# Shaping a minibinder for a bacterial DUF5666 domain-containing protein

Target sequence: MASIRKITLTAAIAAAALPLAAFAHHGWGWTEDEESRLSGEIVTISFGNPHMHLQVRTEEGVWTGGQIWEVDLSPPVVARRSGFGPEHAGPGDQVSLTGHRARDHDVRGFKAETITVRGRTFDVYPQRPKSLDPE

Starting minibinder, 80 residues: MESFREYLEKMTAESLAEFVKENFNMSLQDLEDMGIKGDAFEVVAFFYLEEYGYVLSDEEYDENYELFEEIVKERIAEVA

The predicted pose of the binder on its target:
């Protein structure tokens, strides 16, 4: 009952046709305090303002593999200063991320602090404290 | 060096508007209306790191994000 009401309320709030996780999750308050890892295949990627965004298809795992995750990255100006940009990643690439997943585990949202793709690792939030090493 | 709180508090309506125009190509009111103050905060925190070499703790991050939201609202109200 409670989870059904949460899902219904969340869906009703997301009236702007944006991905529900992306619309409802600004800042870092919607994410868990602990860092975690997320990896998979890039389905879509955008490099635009106000921040970059990925859709990642995950493999098998605790989180029901083969699922599409909505991943927020940093604003382009921060990411480009760390070296990351359109020449480094595209749809079909395998990606490994460190960052913070949504506190609400019914939501497949992740806010990434590092991205590893095509054998290179980019710290796209150098101003944030980190505890996990990128893979 | 000035604290991150001092760094935020010294931003005027004019300097904040210029910052938003330079980094997001929009007005300060647009930033508020689109609900993306979080992204603007990240850019401010990044520039502070570049200038002073200081990474905020988790607690400082949360506290100063709330302050930044209040500053944006106040600076908009000052020019309304």
């Amino acid at each position: 009952m409670a989870s059904i009401r949460k899902i219904t309320l969340t869906a009703a709030i997301a009236a702007a046709a944006l991905p529900l996780a992306a619309f409802a999750h600004h800042g870092w308050g919607w994410t868990e305090d602990e860092e975690s890892r997320l990896s998979g295949e890039i389905v879509t990627i955008s490099f635009g303002n106000p921040h970059m965004h990925l859709q990642v298809r995950t493999e098998e795992g605790v989180w029901t593999g083969g699922q599409i995750w909505e991943v927020d990255l940093s604003p382009p100006v921060v990411a480009r200063r760390s070296g990351f940009g359109p020449e480094h990643a595209g749809p079909g690439d395998q990606v490994s991320l460190t960052g913070h997943r949504a506190r609400d585990h019914d939501v497949r949202g992740f806010k990434a602090e590092t991205i590893t793709v095509r054998g290179r690792t980019f710290d796209v939030y150098p101003q944030r404290p980190k505890s996990l090493d990128p893979e | 060096m000035e604290s991150f709180r001092e760094y935020l508090e010294k931003m005027t309506a004019e300097s904040l508007a210029e910052f938003v125009k330079e980094n997001f190509n929009m007005s300060l009111q647009d930033l508020e209306d689109m609900g993306i103050k979080g992204d603007a905060f990240e850019v401010v925190a990044f520039f502070y790191l570049e200038e002073y070499g200081y990474v905020l703790s988790d607690e400082e991050y949360d506290e100063n994000y709330e302050l930044f939201e209040e500053i944006v609202k106040e600076r908009i109200a000052e020019v309304a």

The site on this DUF5666 protein is made largely of loops, one carrying W28, another P50 and H51, and another Y125 to P129. It also takes in P75 and the helical residues V77, V78 and R81. The starting binder meets this surface mainly through helix 4, with help from helix 2, helix 5 and a loop.

All structures and binding outcomes here are computational estimates, and none has been measured. Each trial makes replacements in the best design so far, called the template, and is judged against it.

## Polar contacts on helix 4

Trial 1 is E42W, and our calculations indicate that it disfavors complex formation. The binder's E42 hydrogen-bonds to target W28 and Q127 and rests against Y125. Tryptophan probably offers too much bulk and none of the carboxylate's hydrogen-bond acceptors, although the variant cannot be placed reliably enough to show this. The template keeps E42.

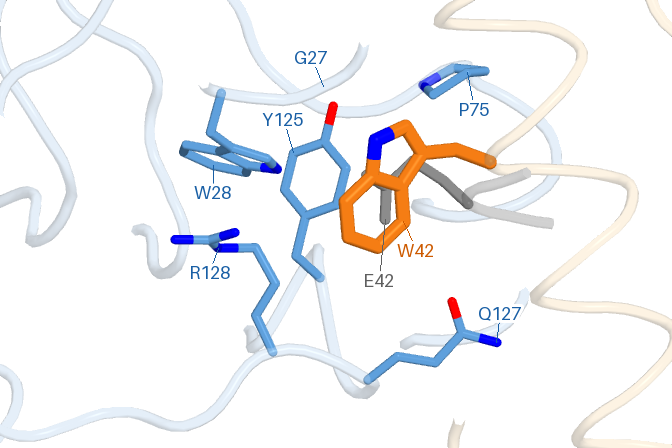
E42W is shown near target W28, Y125 and Q127, with the old side chain gray, the new one orange and target residues blue. Here and below, any dashes link polar atoms that lie close in one sampled model; some don't hold up in repeat predictions, and the text doesn't count them.

Trial 2, E50R, seems to strongly disfavor complex formation relative to the template. The binder's E50 forms a salt bridge with target R81. The variant has no dependable docked structure, but repulsion between the two arginines is a reasonable inference. E50 stays.

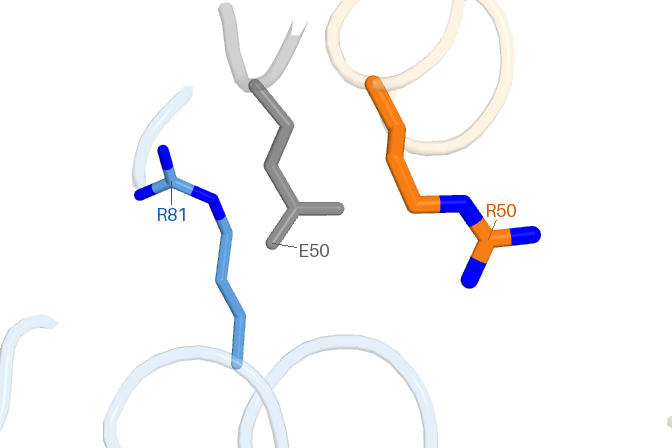
E50R is shown beside target R81.

## Around the target's prolines

Trial 3 pairs L49Y with D58Y, and in silico, affinity improves greatly. Binder Y49 lies against target P126 and Q127 as leucine did, while Y58 settles onto P129, which aspartate only grazed. Binder F24 also gains contact with target N49. Aromatic rings pack well on proline, which may explain the gain, but neither replacement is tested alone. Both enter the template.

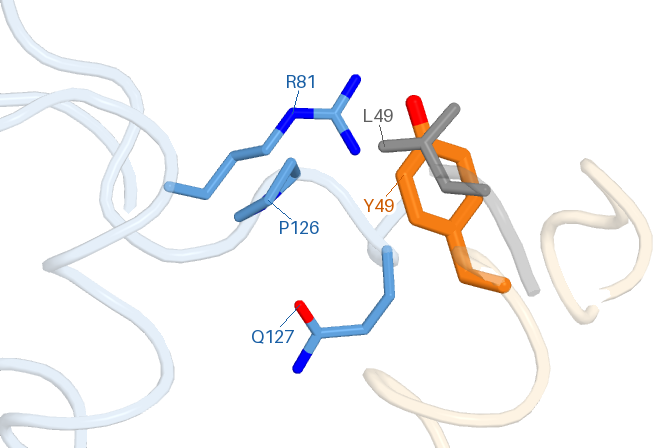
L49Y is shown with target R81, P126 and Q127.

Trial 4 combines V43Y and Y65H, which our calculations indicate strongly disfavor binding. Tyrosine keeps valine's contacts with target P75 and V77, while H65 gives up the packing against target H26. The binder shifts, and its F24 loses target N49 and P75. Crowding at position 43 is one possible cause. Neither replacement is kept.

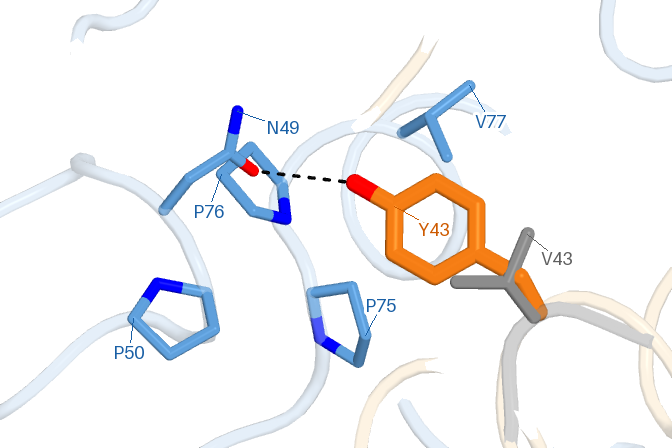
V43Y is shown near target P75 and V77, with the old binder laid onto the new pose.

Trial 5, F24H with A45T, is predicted to weaken binding relative to the template. The binder's F24 covers target N49, P50 and P75, whereas histidine only skims the first two. T45 gains a hydrogen bond to target Q127, but binder E42 loses one to the same residue. The lost nonpolar packing may go unrepaid, and the template stands.

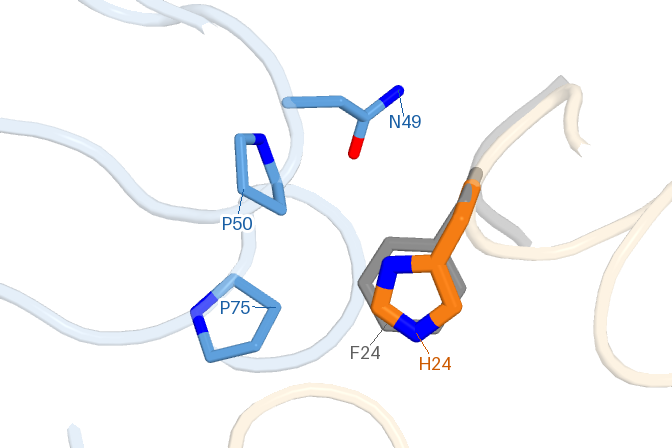
F24H is shown with target N49, P50 and P75.

Trial 6 makes V43I and A45G, and computed affinity declines sharply. I43 still meets target P75 and V77, and position 45 remains marginal to target Q127. Yet the binder moves, and its F24 loses both target P75 and a backbone hydrogen bond to N49. Either isoleucine's extra bulk or glycine's tendency to loosen a helix could be responsible. Both are dropped.

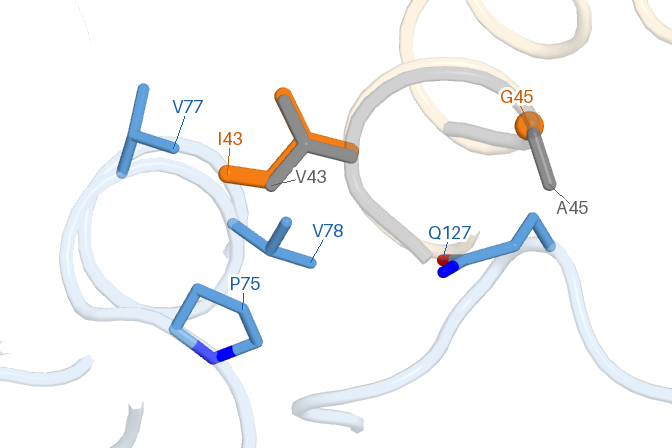
V43I and A45G are shown with target P75, V77, V78 and Q127.

Trial 7 introduces S27T and V55I, and our calculations indicate that they favor complex formation. Binder loop position 27 makes no lasting target contact in either form. I55, also in a loop, lies along target Q127, R128 and P129 as valine did, and binder E42 gains a salt bridge to R128. Isoleucine may fill this space better, though the contacts cannot divide the credit. Both join the template.

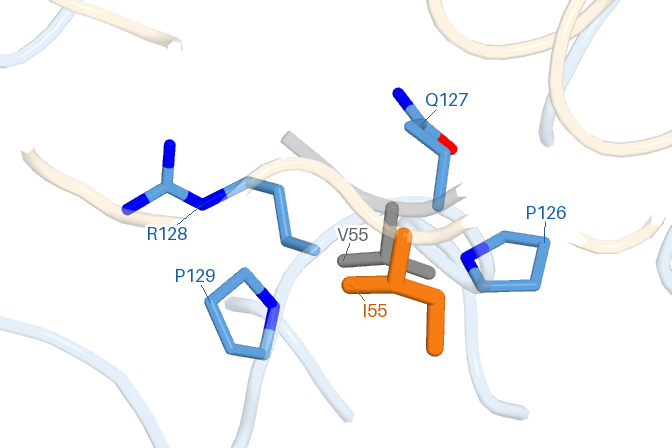
V55I is shown along target P126, Q127, R128 and P129.

## Helix 4 and its neighbors

Trial 8, D39Y with F46W, is predicted to bind far less well than the template. Binder D39 touches target P50 and hydrogen-bonds to H51; tyrosine instead lies against H51, P75 and K111 and bonds to D72. W46 retains phenylalanine's target partners, V78, R81, P126 and Q127. The contacts do not explain so large a loss, though the bigger ring may fit awkwardly. The template is unchanged.

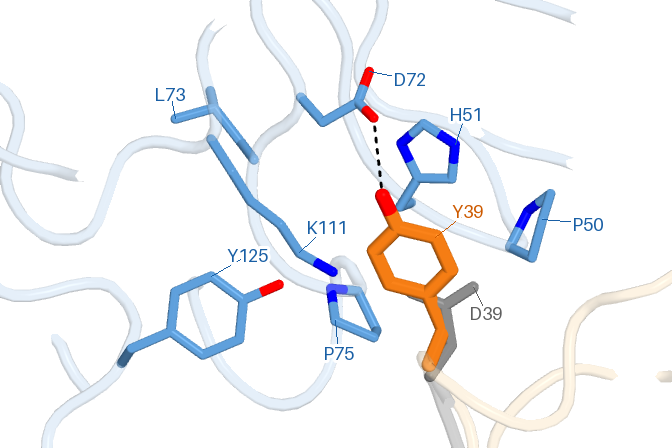
D39Y is shown among target P50, H51, D72, P75 and K111.

Trial 9 is E42D alone, and in silico, affinity improves. The shorter acid keeps the hydrogen bond to target W28 and the backbone bond to Q127. It gives up the other Q127 bond and the R128 salt bridge, but gains a hydrogen bond to Y125. Meanwhile binder Y58 picks up target H100 and R128. A shorter reach may let the binder seat more comfortably. D42 is carried forward.

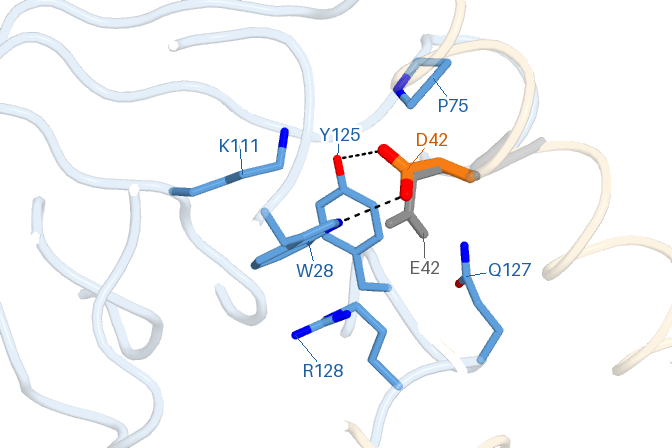
E42D is shown with target W28, Y125, Q127 and R128.

Trial 10 tests D42F with F46H, which our calculations indicate strongly disfavor complex formation. F42 finds packing around target P75, V78 and Y125 but loses aspartate's hydrogen bonds, and H46 no longer reaches target R81 or Q127. The binder shifts, drawing its I55 off target R128 and P129. The pair seems to mismatch both a polar spot and a largely nonpolar one, and is discarded.

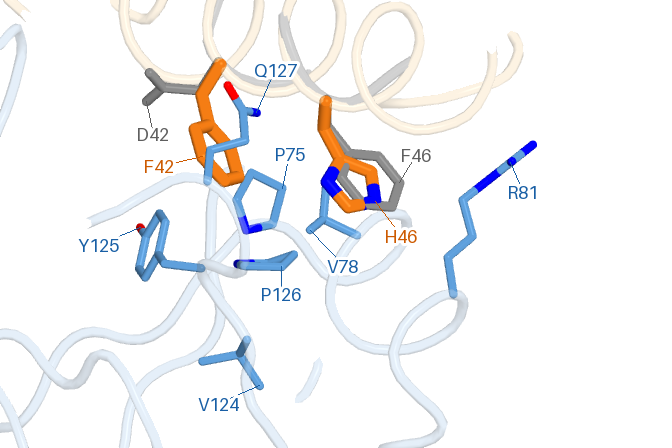
D42F and F46H are shown near target V78, R81, Y125 and Q127, with the old binder laid onto the new pose.

Trial 11, F24L with E50W, seems to leave predicted binding about level with the template. L24 preserves the backbone hydrogen bond to target N49 and the packing against P50 and P75. W50 hardly reaches target R81, so the salt bridge is gone. That bridge may therefore be dispensable, suggesting that E50R suffers mainly from its positive charge. The template retains F24 and E50.

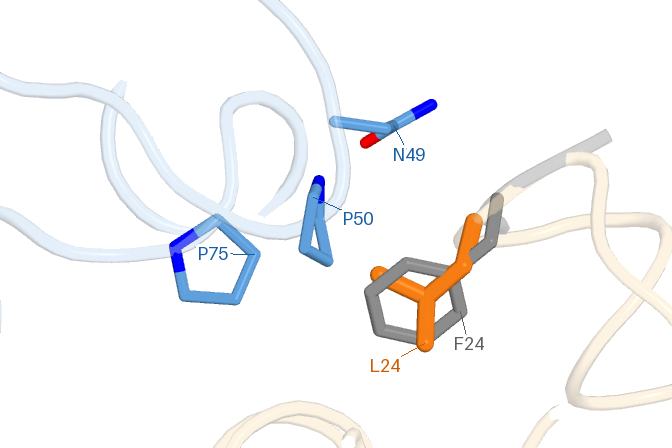
F24L is shown with target N49, P50 and P75.

Trial 12 couples D42Y with Y58Q, and modelled affinity falls steeply. Y42 rests against target V78, Y125 and Q127 without aspartate's hydrogen bonds. Q58 loses tyrosine's hold on target H100, R128 and P129. Either loss could account for the result, and neither replacement is adopted.

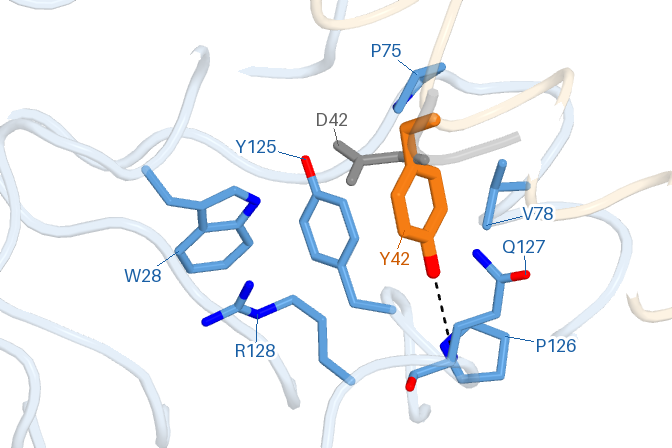
D42Y is shown among target W28, V78, Y125 and Q127.

Trial 13 is F47H, which our calculations indicate is roughly neutral toward binding. Binder F47 only brushes target V77 and R81, and histidine makes no consistent contact. Although binder F46 loses target Q127, position 47 appears too peripheral to matter much. F47 remains.

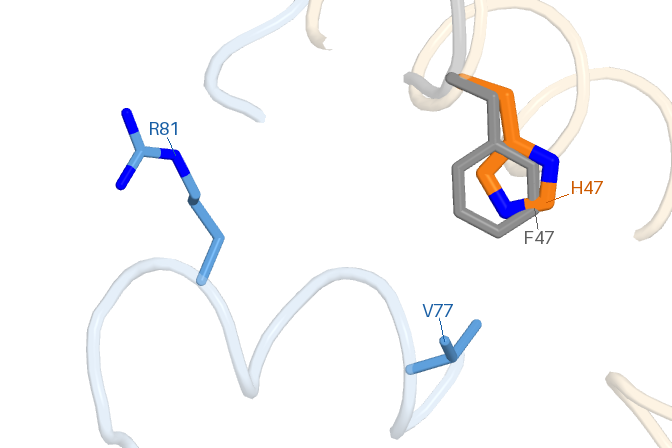
F47H is shown near target V77 and R81.

## Across the site, from target H51 to P129

Trial 14, Y49L with Y58D, restores two starting residues and is predicted to disfavor complex formation relative to the template. L49 still meets target P126 and Q127. D58 forms a salt bridge with target R128 but gives up the packing and hydrogen bonds at H100 and P129, and the binder shifts. The charge pair apparently cannot replace what the tyrosines provide, so both stay.

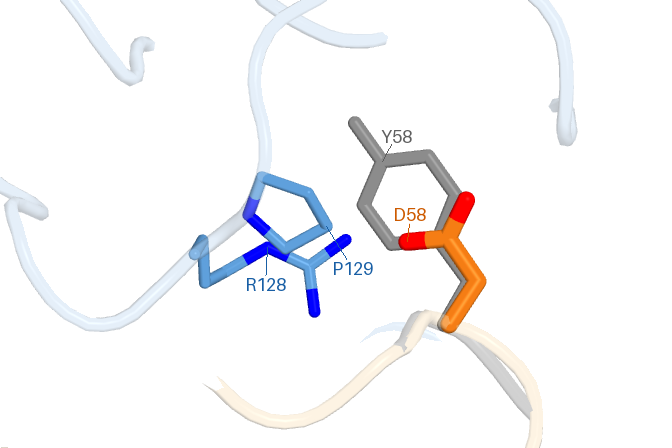
Y58D is shown with target R128 and P129, with the old binder laid onto the new pose.

Trial 15 makes V43M and Y49N, and in silico, affinity declines greatly. Methionine keeps target P75 and V77, but binder F24 again loses P75 and its backbone bond to target N49. The binder's new asparagine touches target Q127 and leaves P126. Crowding at position 43 and lost proline packing are both plausible causes. The template stands.

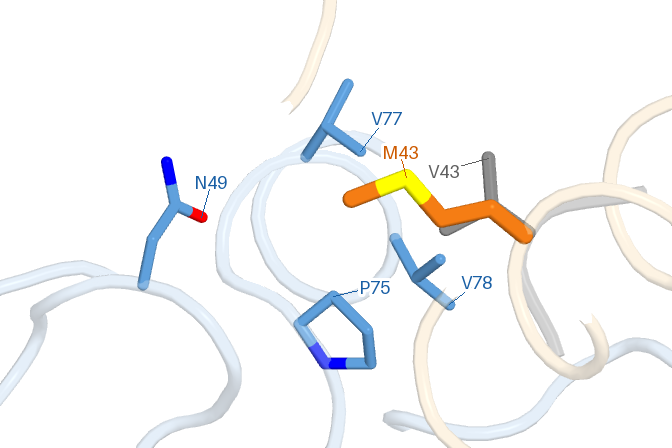
V43M is shown with target N49, P75, V77 and V78.

Trial 16 pairs D39Y with Y61W, and our calculations indicate little effect on binding. Y39 makes the same contacts as in trial 8, while W61 keeps target W28 and R128 and adds Q127. This points toward F46W as the main liability in trial 8, although the template has since changed and W61 could mask a cost of Y39. Neither replacement is kept.

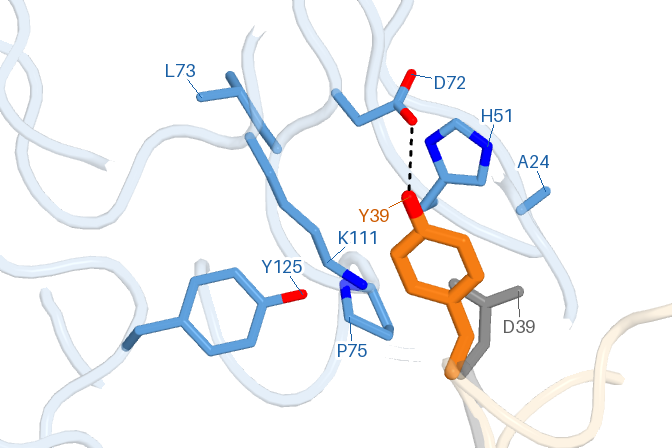
D39Y is shown near target H51, D72, P75 and K111.

Trial 17, L56W with S57L, is predicted to strongly disfavor binding relative to the template. Both original loop residues lie at the fringe of the site, near target P129, and the variant yields no trustworthy placement. Contacts cannot explain this, but bulkier side chains might distort the loop that positions binder I55 and Y58. The loop is left as it is.

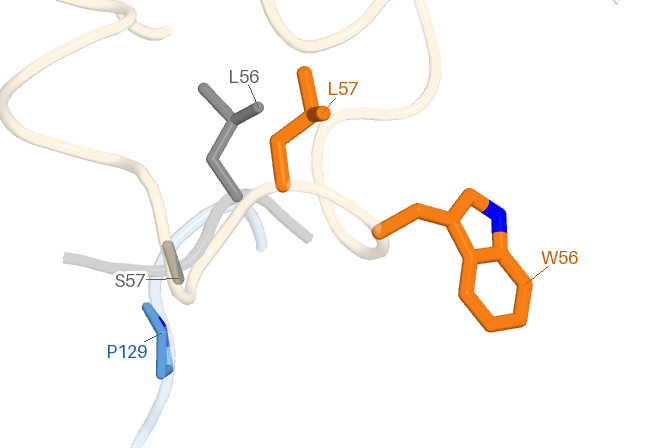
L56W and S57L are shown near target P129, with the variant laid onto the earlier design's pose.

Trial 18 combines D39Y and V43I, and computed affinity declines. Y39 hydrogen-bonds to target H51 and D72, and I43 retains target P75 and V77, but binder F24 comes away from target N49 and P75. F24 loses contacts in every variant that enlarges V43, which suggests a tight size limit, although position 43 is never changed alone. The pair is dropped.

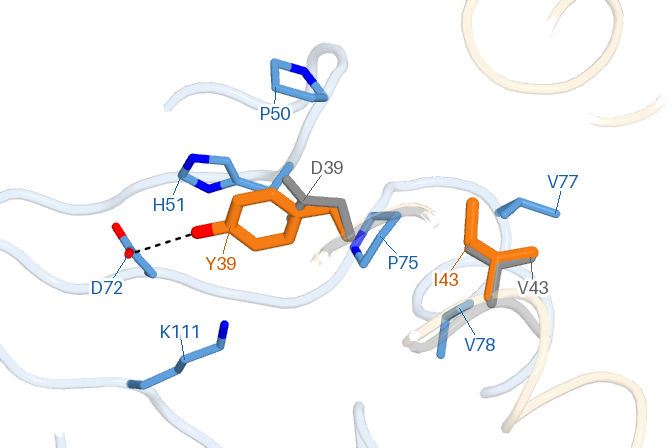
D39Y and V43I are shown with target H51, D72, P75 and V77.

## The whole interface

The best design is the template from trial 9. It carries S27T, E42D, L49Y, V55I and D58Y, and is predicted to bind far better than the start, with a confidently modelled interface.

Final sequence: MESFREYLEKMTAESLAEFVKENFNMTLQDLEDMGIKGDAFDVVAFFYYEEYGYILSYEEYDENYELFEEIVKERIAEVA

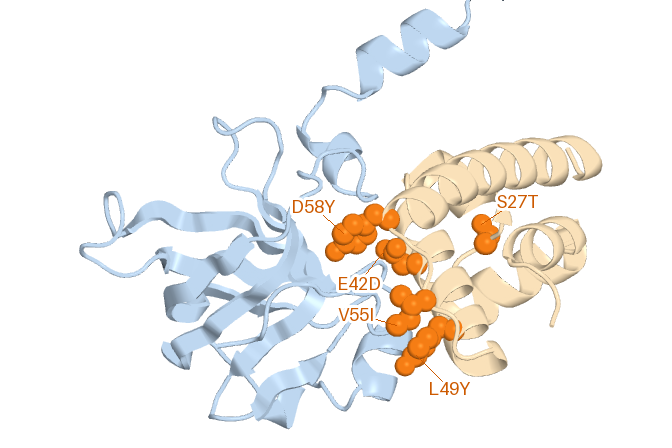
The final complex shows the target in pale blue and the binder in pale orange, with side chains that differ from the start as orange spheres.

The predictions favor a short acid at binder position 42, hydrogen-bonded to target W28 and Y125, with well-fitted nonpolar packing around it. That means valine at 43 against target P75 and V77, phenylalanine at 46 between target V78 and P126, and phenylalanine or perhaps leucine at 24 over target P50. Along the target's P126 to P129 stretch, they favor tyrosines at binder positions 49 and 58 and isoleucine at 55, though these gains come from paired replacements. Binder positions 39, 47 and 61 appear more tolerant.

The predictions argue against an aromatic ring at binder position 42 and against arginine at 50, opposite target R81. With less certainty about individual causes, they also discourage enlarging V43, putting tryptophan or histidine at 46, removing the tyrosines at 49 and 58, and adding bulk to the loop at 56 and 57.